# Substitutions in a nanobody against Gar1

A methionine in a surface loop sat at the center of this site, surrounded by framework and CDR residues of the starting nanobody. The target was Gar1 from Methanomicrobiales, a component of the H/ACA RNA-protein complex.

Target sequence: MKVIGRINAICGRRLMIVRCDAAQLPKLYSIVVDQRMHPVGKIMDLFGNVSKPYATVLCQDQCTSQPGEKVFAR

Starting nanobody: EVQLVESGGGLVQPGGSLTLSCAASGSNYIIEIMAWYRQAPGKKRELVAGIFRDGSAKYMDSVKGRFTISRDNAKNSVYLQMNSLRAEDTAVYYCAAIATRDTFYMYWGQGTLVTVSS

This is the structural model for those sequences.
Amino acid sequence: MKVIGRINAICGRRLMIVRCDAAQLPKLYSIVVDQRMHPVGKIMDLFGNVSKPYATVLCQDQCTSQPGEKVFAR
Amino acid sequence: EVQLVESGGGLVQPGGSLTLSCAASGSNYIIEIMAWYRQAPGKKRELVAGIFRDGSAKYMDSVKGRFTISRDNAKNSVYLQMNSLRAEDTAVYYCAAIATRDTFYMYWGQGTLVTVSS
């Protein structure tokens, strides 16, 4: 289980943007969990550049996480 | 629908060992994560250990070196080997699973009581 980054922003009710570490990029459609291993969402897209990669995470109903929180995937 | 059945709880002396087991049934889902949580009286439920389908695991700091989580993907089962038990490990232990199909769901077992007392 790897830290993939920290939540950068919440977009609308159901999308999170995660600032990722280029060395720890997640796979598309991977389940994302919080520090307590509760599900946060699913990776839907990877974007940005090699120095500033980002992931789009789709929450199930609405996002309950806050900007700055660490998120994890395998 | 995933159903989780825990077993293995009981009364044990400090320094003793227990193995908790949990089997998932009734599922056509992929179970990505299985985990053990615990809740002591008057406290919030907290993660003890969790394990991904590929076997990678996470432990809370206070149980590292004493507890080992493992899973059998063929049986959809998760185990918690608890060694060197302490009084502060006394809690109801809950099995949980995060399962996916088109979206994801978190499922919980009924809980099994572990009491560590002289």

All structures and binding outcomes here were computed, and none was tested by experiment. Residues were numbered sequentially along each chain, without an antibody scheme. Each trial changed binder residues in the running best, initially the starting design.

## Trial 1: D102V and T103N

In CDR3, D102 grazed target K42 and T103 grazed target Q60. With D102V and T103N made, predicted binding stayed about level, and neither was kept. N103 rested against target Q60 and binder F104 reached target K42, but these added contacts brought no evident benefit.

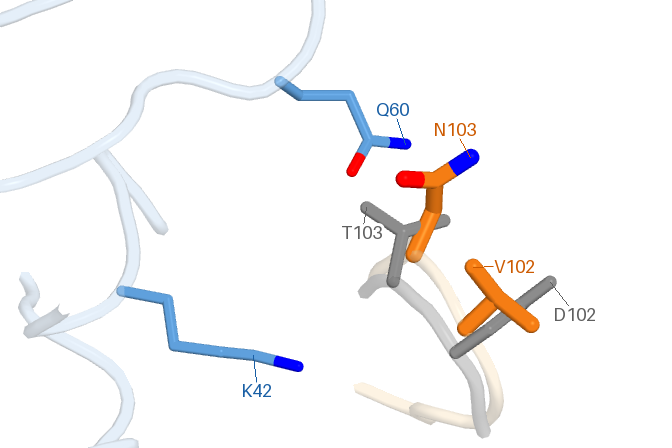
T103N and D102V near target K42 and Q60, with old side chains gray, new ones orange and target residues blue. Each close-up shows one of several predicted models, with close polar atoms joined by dashes; the text counts only contacts that most of the models share.

## Trial 2: E32A and F104L

E32 in CDR1 lay against target I31. F104 in CDR3 covered target I31, P39, G41 and Q60, and its backbone hydrogen-bonded to Q60. The E32A and F104L variant was predicted to be a weaker binder than the running best. It could not be placed reliably on the target. Shrinking two side chains around target I31 may have left that hydrophobic residue poorly covered.

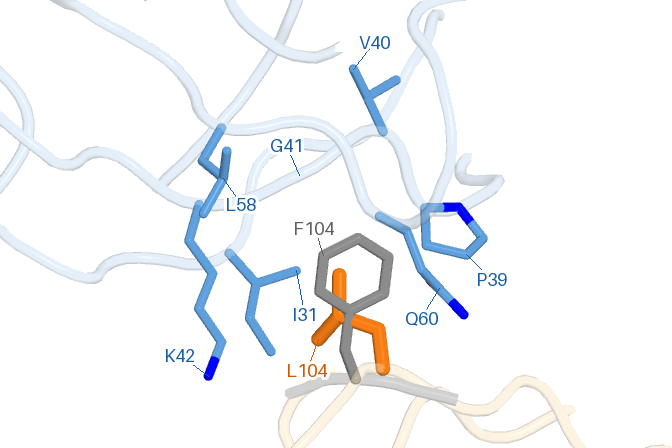
F104L among target I31, P39, G41 and Q60.

## Trial 3: T100R and D102P

In CDR3, T100 touched target I31, while D102 only skimmed target K42. With T100R and D102P applied, modeled binding was roughly maintained, and the running best stood. R100 hydrogen-bonded to the backbone of target Y29, and the P102 backbone to target K42. However, R100 brought positive charge near that lysine, and binder F104 and S56 lost contacts, so gains and losses may have canceled.

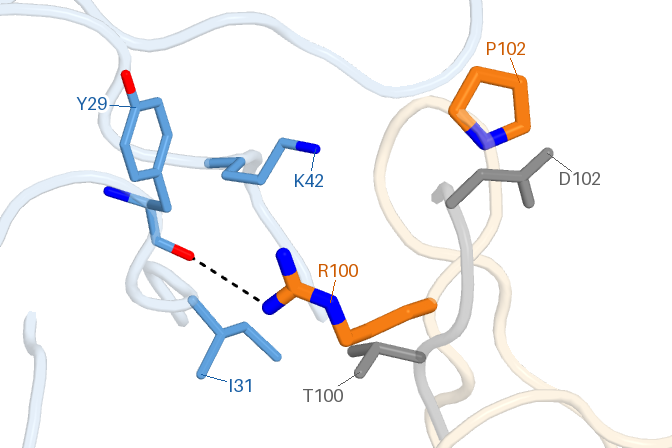
T100R and D102P beside target Y29, I31 and K42.

## Trial 4: Y29F, E32Y and T103N

Binder Y29 in CDR1 had no steady partner, E32 met target I31, and T103 brushed target Q60. When Y29F, E32Y and T103N were introduced, predicted binding declined. The complex was too uncertain to supply contacts. Since T103N had been tolerated in trial 1, the CDR1 substitutions seemed the likelier cause.

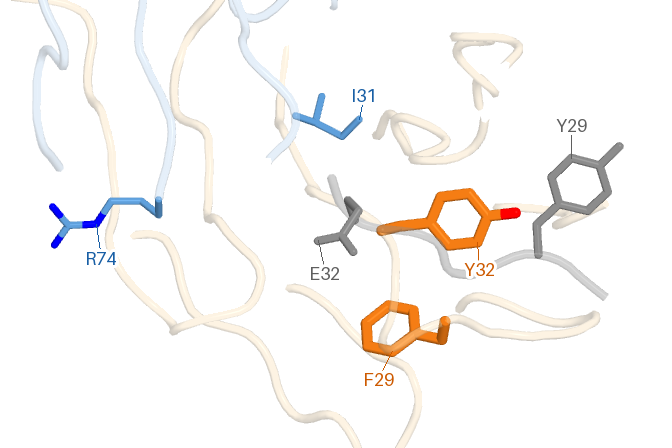
E32Y and Y29F with target I31 and R74.

## Trial 5: I33V and D54E

I33 in CDR1 leaned on target M37, and D54 in CDR2 scarcely reached target R74. With I33V and D54E made, predicted binding went up, and this variant became the running best. Binder V33 kept only a light touch on target M37, while E54 settled against target R74 and binder F52 gained target V33. The longer glutamate may have reached the arginine more easily, or the smaller valine may have made room for F52.

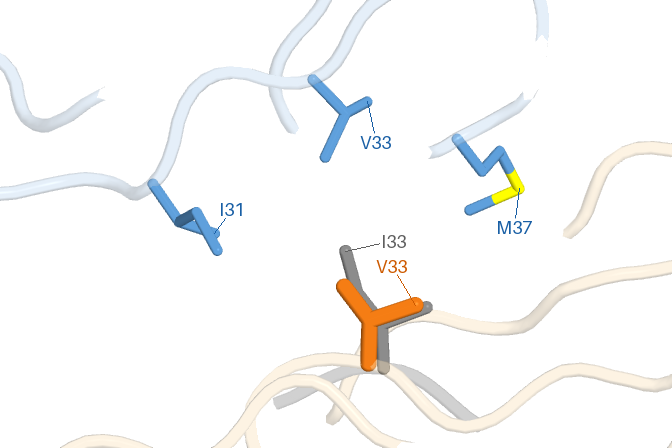
Binder I33V facing target I31, V33 and M37.

## Trial 6: K58M and T100S

K58 in CDR2 lay along target M1, Q35 and M37, whereas T100 now had no steady contact. The variant carrying K58M and T100S was a weaker binder in the prediction. M58 retained all three partners and S100 grazed target I31, so the contacts did not explain the loss.

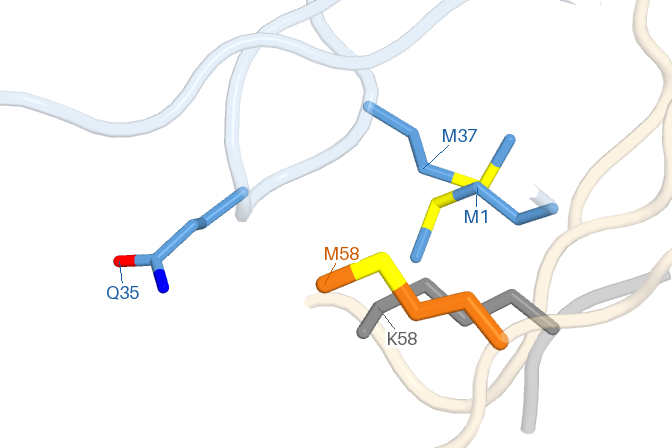
K58M alongside target M1, Q35 and M37.

## Trial 7: G50K, S56T and F104L

In CDR2, G50 lay just within reach of target M37, and S56 hydrogen-bonded to the backbone of target M1. Binder F104 contacted target I31 and Q60. With G50K, S56T and F104L applied, modeled binding was greatly reduced, and no dependable arrangement emerged. A long, charged lysine in place of glycine could have crowded target M37, although the other substitutions also altered interface residues.

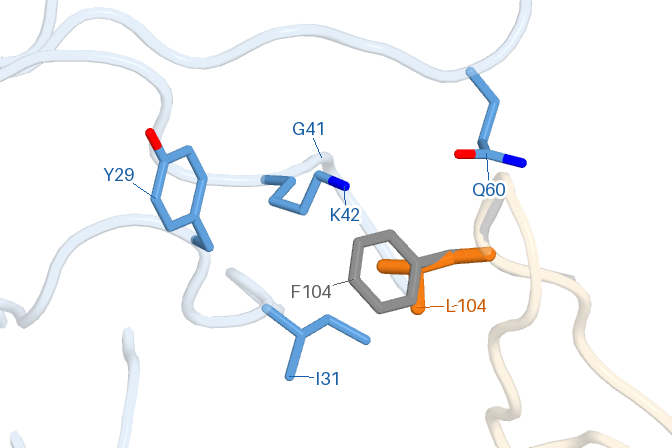
F104L, laid onto the earlier design's pose, near target I31, G41, K42 and Q60.

## Trial 8: S56Y and M106S

Binder S56 bonded to the target M1 backbone, and M106 in CDR3 rested on target H38 and P39. When S56Y and M106S entered the running best, predicted binding declined sharply. The binder's position was unresolved. Tyrosine was perhaps too large to reproduce serine's short hydrogen bond, while serine at 106 offered the target proline little surface.

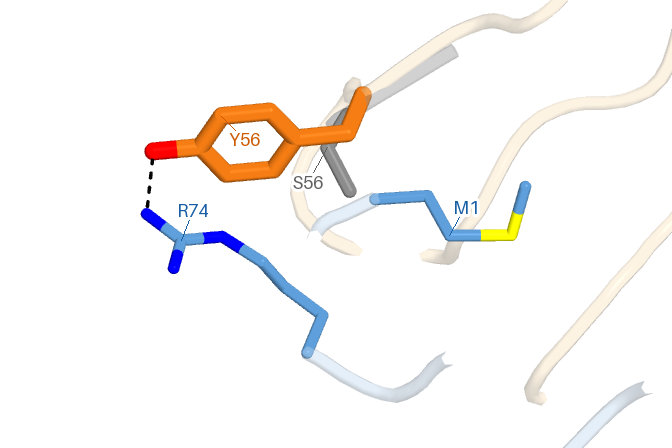
S56Y near target M1 and R74.

## Trial 9: I98E and M106L

I98 and M106 in CDR3 shared target P39, with M106 also touching target H38. With I98E and M106L made, computed binding went far down, leaving no trustworthy view of the interface. Burying a carboxylate against a nonpolar proline ring would plausibly be costly, though the branched leucine may also have fitted poorly.

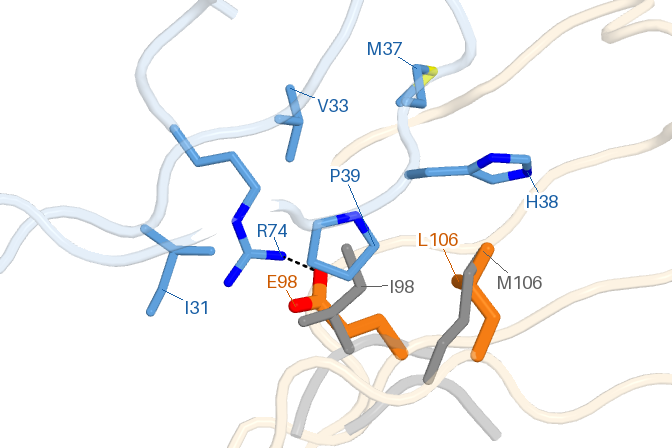
M106L and I98E around target I31, M37, H38 and P39.

## Trial 10: F104H and Y105F

Binder F104 pressed against target I31 and Q60, and its neighbor Y105 grazed Q60. As a variant of the running best, F104H with Y105F was predicted to bind more weakly. H104 kept target I31 and the backbone hydrogen bond to Q60 but no longer packed against that glutamine, and F105 had no steady contact. The smaller, more polar histidine ring probably suited this patch less well, though its effect was not isolated.

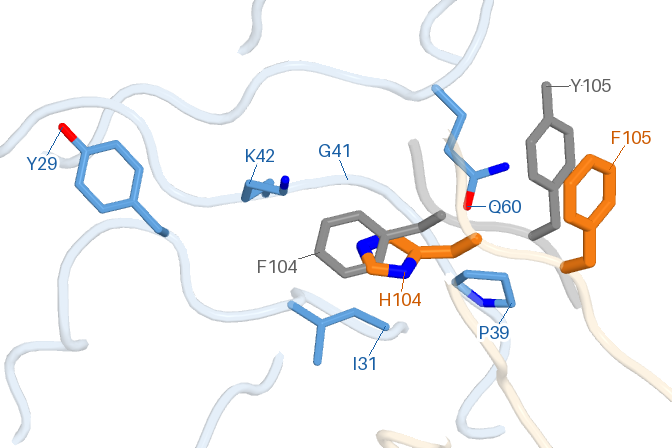
F104H and Y105F near target I31, P39 and Q60.

## Trial 11: F52V and S56Y

F52 in CDR2 spanned target M1, V33, M37, A73 and R74, beside the bond from binder S56 to target M1. With F52V and S56Y applied, predicted binding was severely reduced. No reliable complex was obtained. Valine could hardly be expected to cover the same largely hydrophobic surface, but S56Y had also appeared in trial 8 and might have contributed.

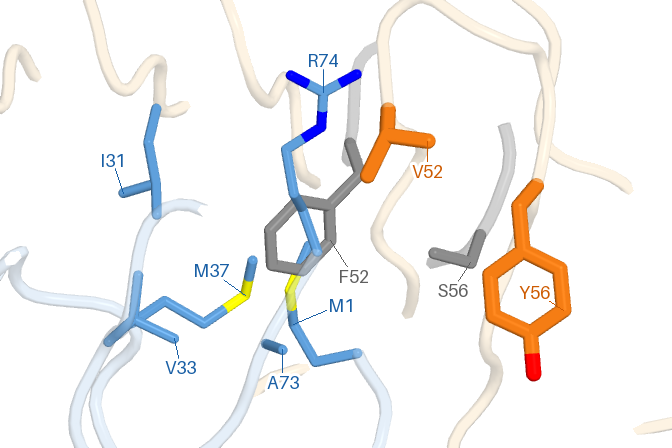
F52V and S56Y with target M1, V33, M37, A73 and R74.

## Trial 12: A57V and F104L

A57 in CDR2 lightly touched target M1, while binder F104 held target I31 and Q60. When A57V and F104L were introduced, modeled binding declined. V57 touched the target much as alanine had. L104 shifted to target P39, G41 and K42, giving up I31 and the hydrogen bond to Q60, which suggested that losing the aromatic ring was the main cost.

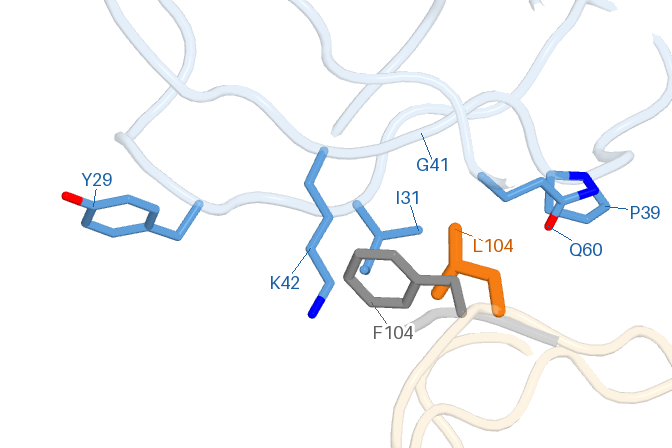
F104L beside target I31, P39, G41, K42 and Q60.

## Trial 13: E54S and I98V

Binder E54 lay against target R74, and I98 against target P39. With E54S and I98V made, predicted binding went up, and both were carried forward. V98 kept target P39. Binder S54 and S56 both hydrogen-bonded to the target R74 backbone, K58 to the target Q35 backbone, and T100 to target K42. A small hydroxyl side chain at 54 may have let CDR2 sit closer to the end of the target chain.

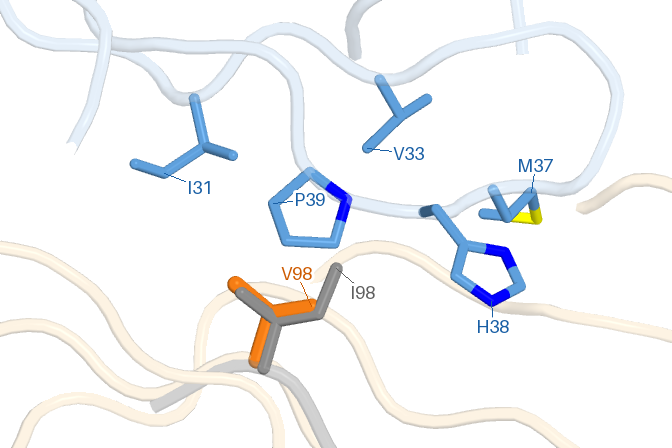
I98V near target I31, V33 and P39.

## Trial 14: S56V, F104Q and M106H

Binder S56 now bridged the backbones of target M1 and R74. F104 met target I31, P39, V40, G41, C59 and Q60, and M106 met target H38 and P39. The S56V, F104Q and M106H variant was predicted to be a far weaker binder, with no settled placement. Removing both a bonding hydroxyl and a broad aromatic contact probably undermined two parts of the interface.

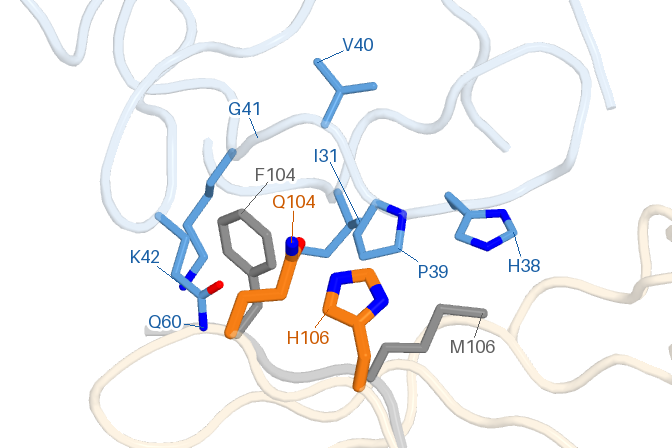
F104Q and M106H, laid onto the earlier design's pose, with target I31, H38, P39 and Q60.

## Trial 15: V33A and Y105F

Binder V33 only brushed target V33 and M37, as Y105 did target Q60. With V33A and Y105F applied, computed binding was greatly reduced, and the geometry became uncertain. Such light contacts did not account for so large a loss. Either residue might have helped support the binder's loops.

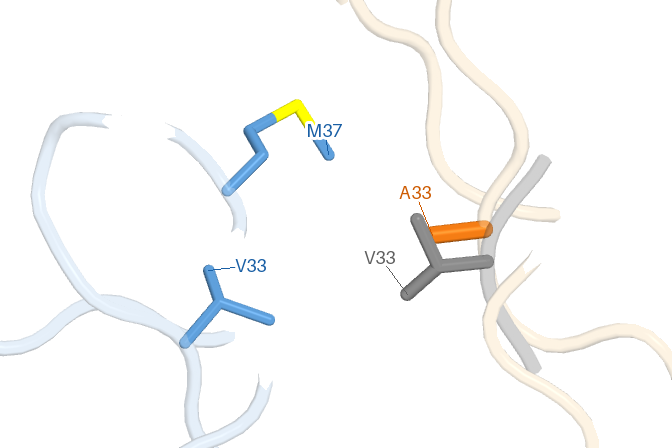
Binder V33A opposite target V33 and M37.

## Trial 16: S54D and D102S

Binder S54 hydrogen-bonded to the target R74 backbone, and D102 skimmed target K42. When S54D and D102S were introduced, predicted binding declined steeply. D54 touched target R74 without that bond, binder K58 lost its bond to target Q35, and F104 lost target C59. S102 still skimmed K42, and that position had tolerated other substitutions, so S54D seemed the likelier cause. Unlike serine, a charged aspartate side chain cannot donate a hydrogen bond.

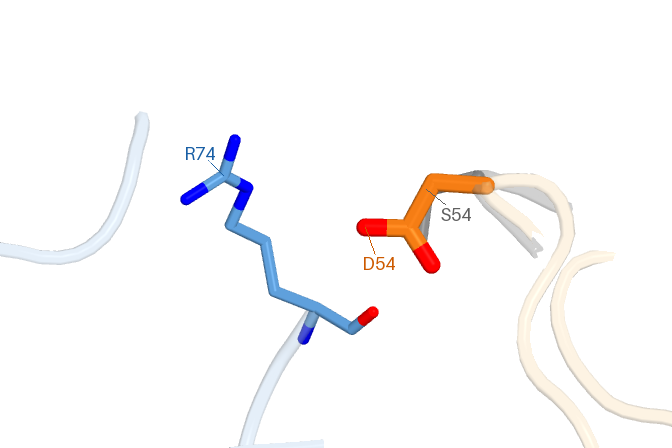
S54D beside target R74.

## Trial 17: A57M, V98I and M106Q

Binder A57 shared a backbone-to-backbone hydrogen bond with target M1. V98 touched target P39, and M106 touched target H38 and P39. With A57M, V98I and M106Q made, predicted binding went up, giving a new running best. M57 preserved the backbone bond, I98 reached target I31 as well as P39, and Q106 retained only P39. Binder F104 gained target K42, while K58 lost its bond to target Q35. Fuller CDR3 packing may have helped, but the reverse substitution at 98 had also accompanied a gain, so isoleucine alone could not be credited.

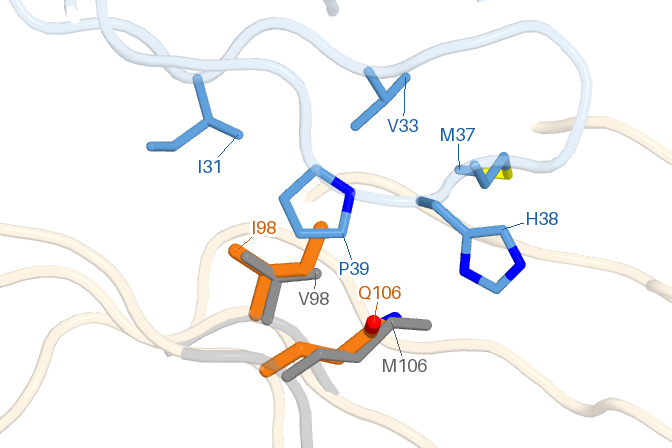
V98I and M106Q with target I31, H38 and P39.

## The final design and the site's preferences

The trial 17 variant was the best overall and was predicted to bind far better than the start. It carried I33V, D54S, A57M and M106Q.

Final nanobody: EVQLVESGGGLVQPGGSLTLSCAASGSNYIIEVMAWYRQAPGKKRELVAGIFRSGSMKYMDSVKGRFTISRDNAKNSVYLQMNSLRAEDTAVYYCAAIATRDTFYQYWGQGTLVTVSS

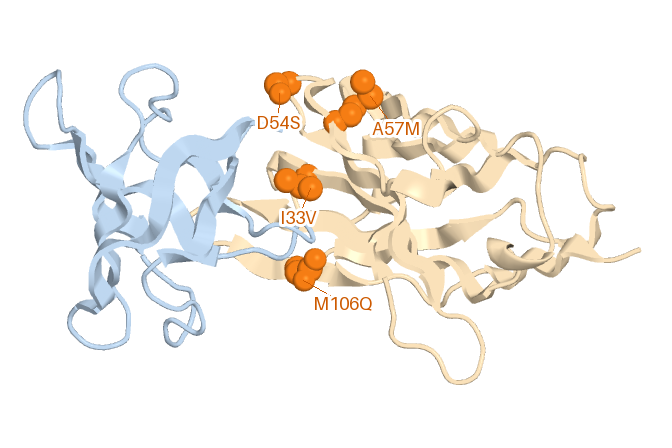
The final complex, with the target pale blue, the binder pale orange and side chains that differ from the start as orange spheres.

The predictions favored two aromatic anchors on the binder: F52 over target M1, V33, M37, A73 and R74, and F104 between target I31, P39 and Q60. Every variant replacing either fared worse, although always alongside other substitutions. Binder position 98 suited isoleucine or valine against target P39, and 106 accommodated the long, flexible methionine or glutamine.

In CDR2, the models favored serines at 54 and 56, near exposed backbone at the target's chain ends, although only S56 retained its hydrogen bonds in the final complex. They also favored keeping binder E32, V33, G50, K58 and Y105. Framework Y37, R45, L47 and W108 held the target loop from R36 to H38 but were never varied.

Features to avoid, as inferred from combined substitutions, were charge at binder 50 or 98, aspartate at 54, bulk or branching at 56, and smaller or more polar replacements for the two phenylalanines.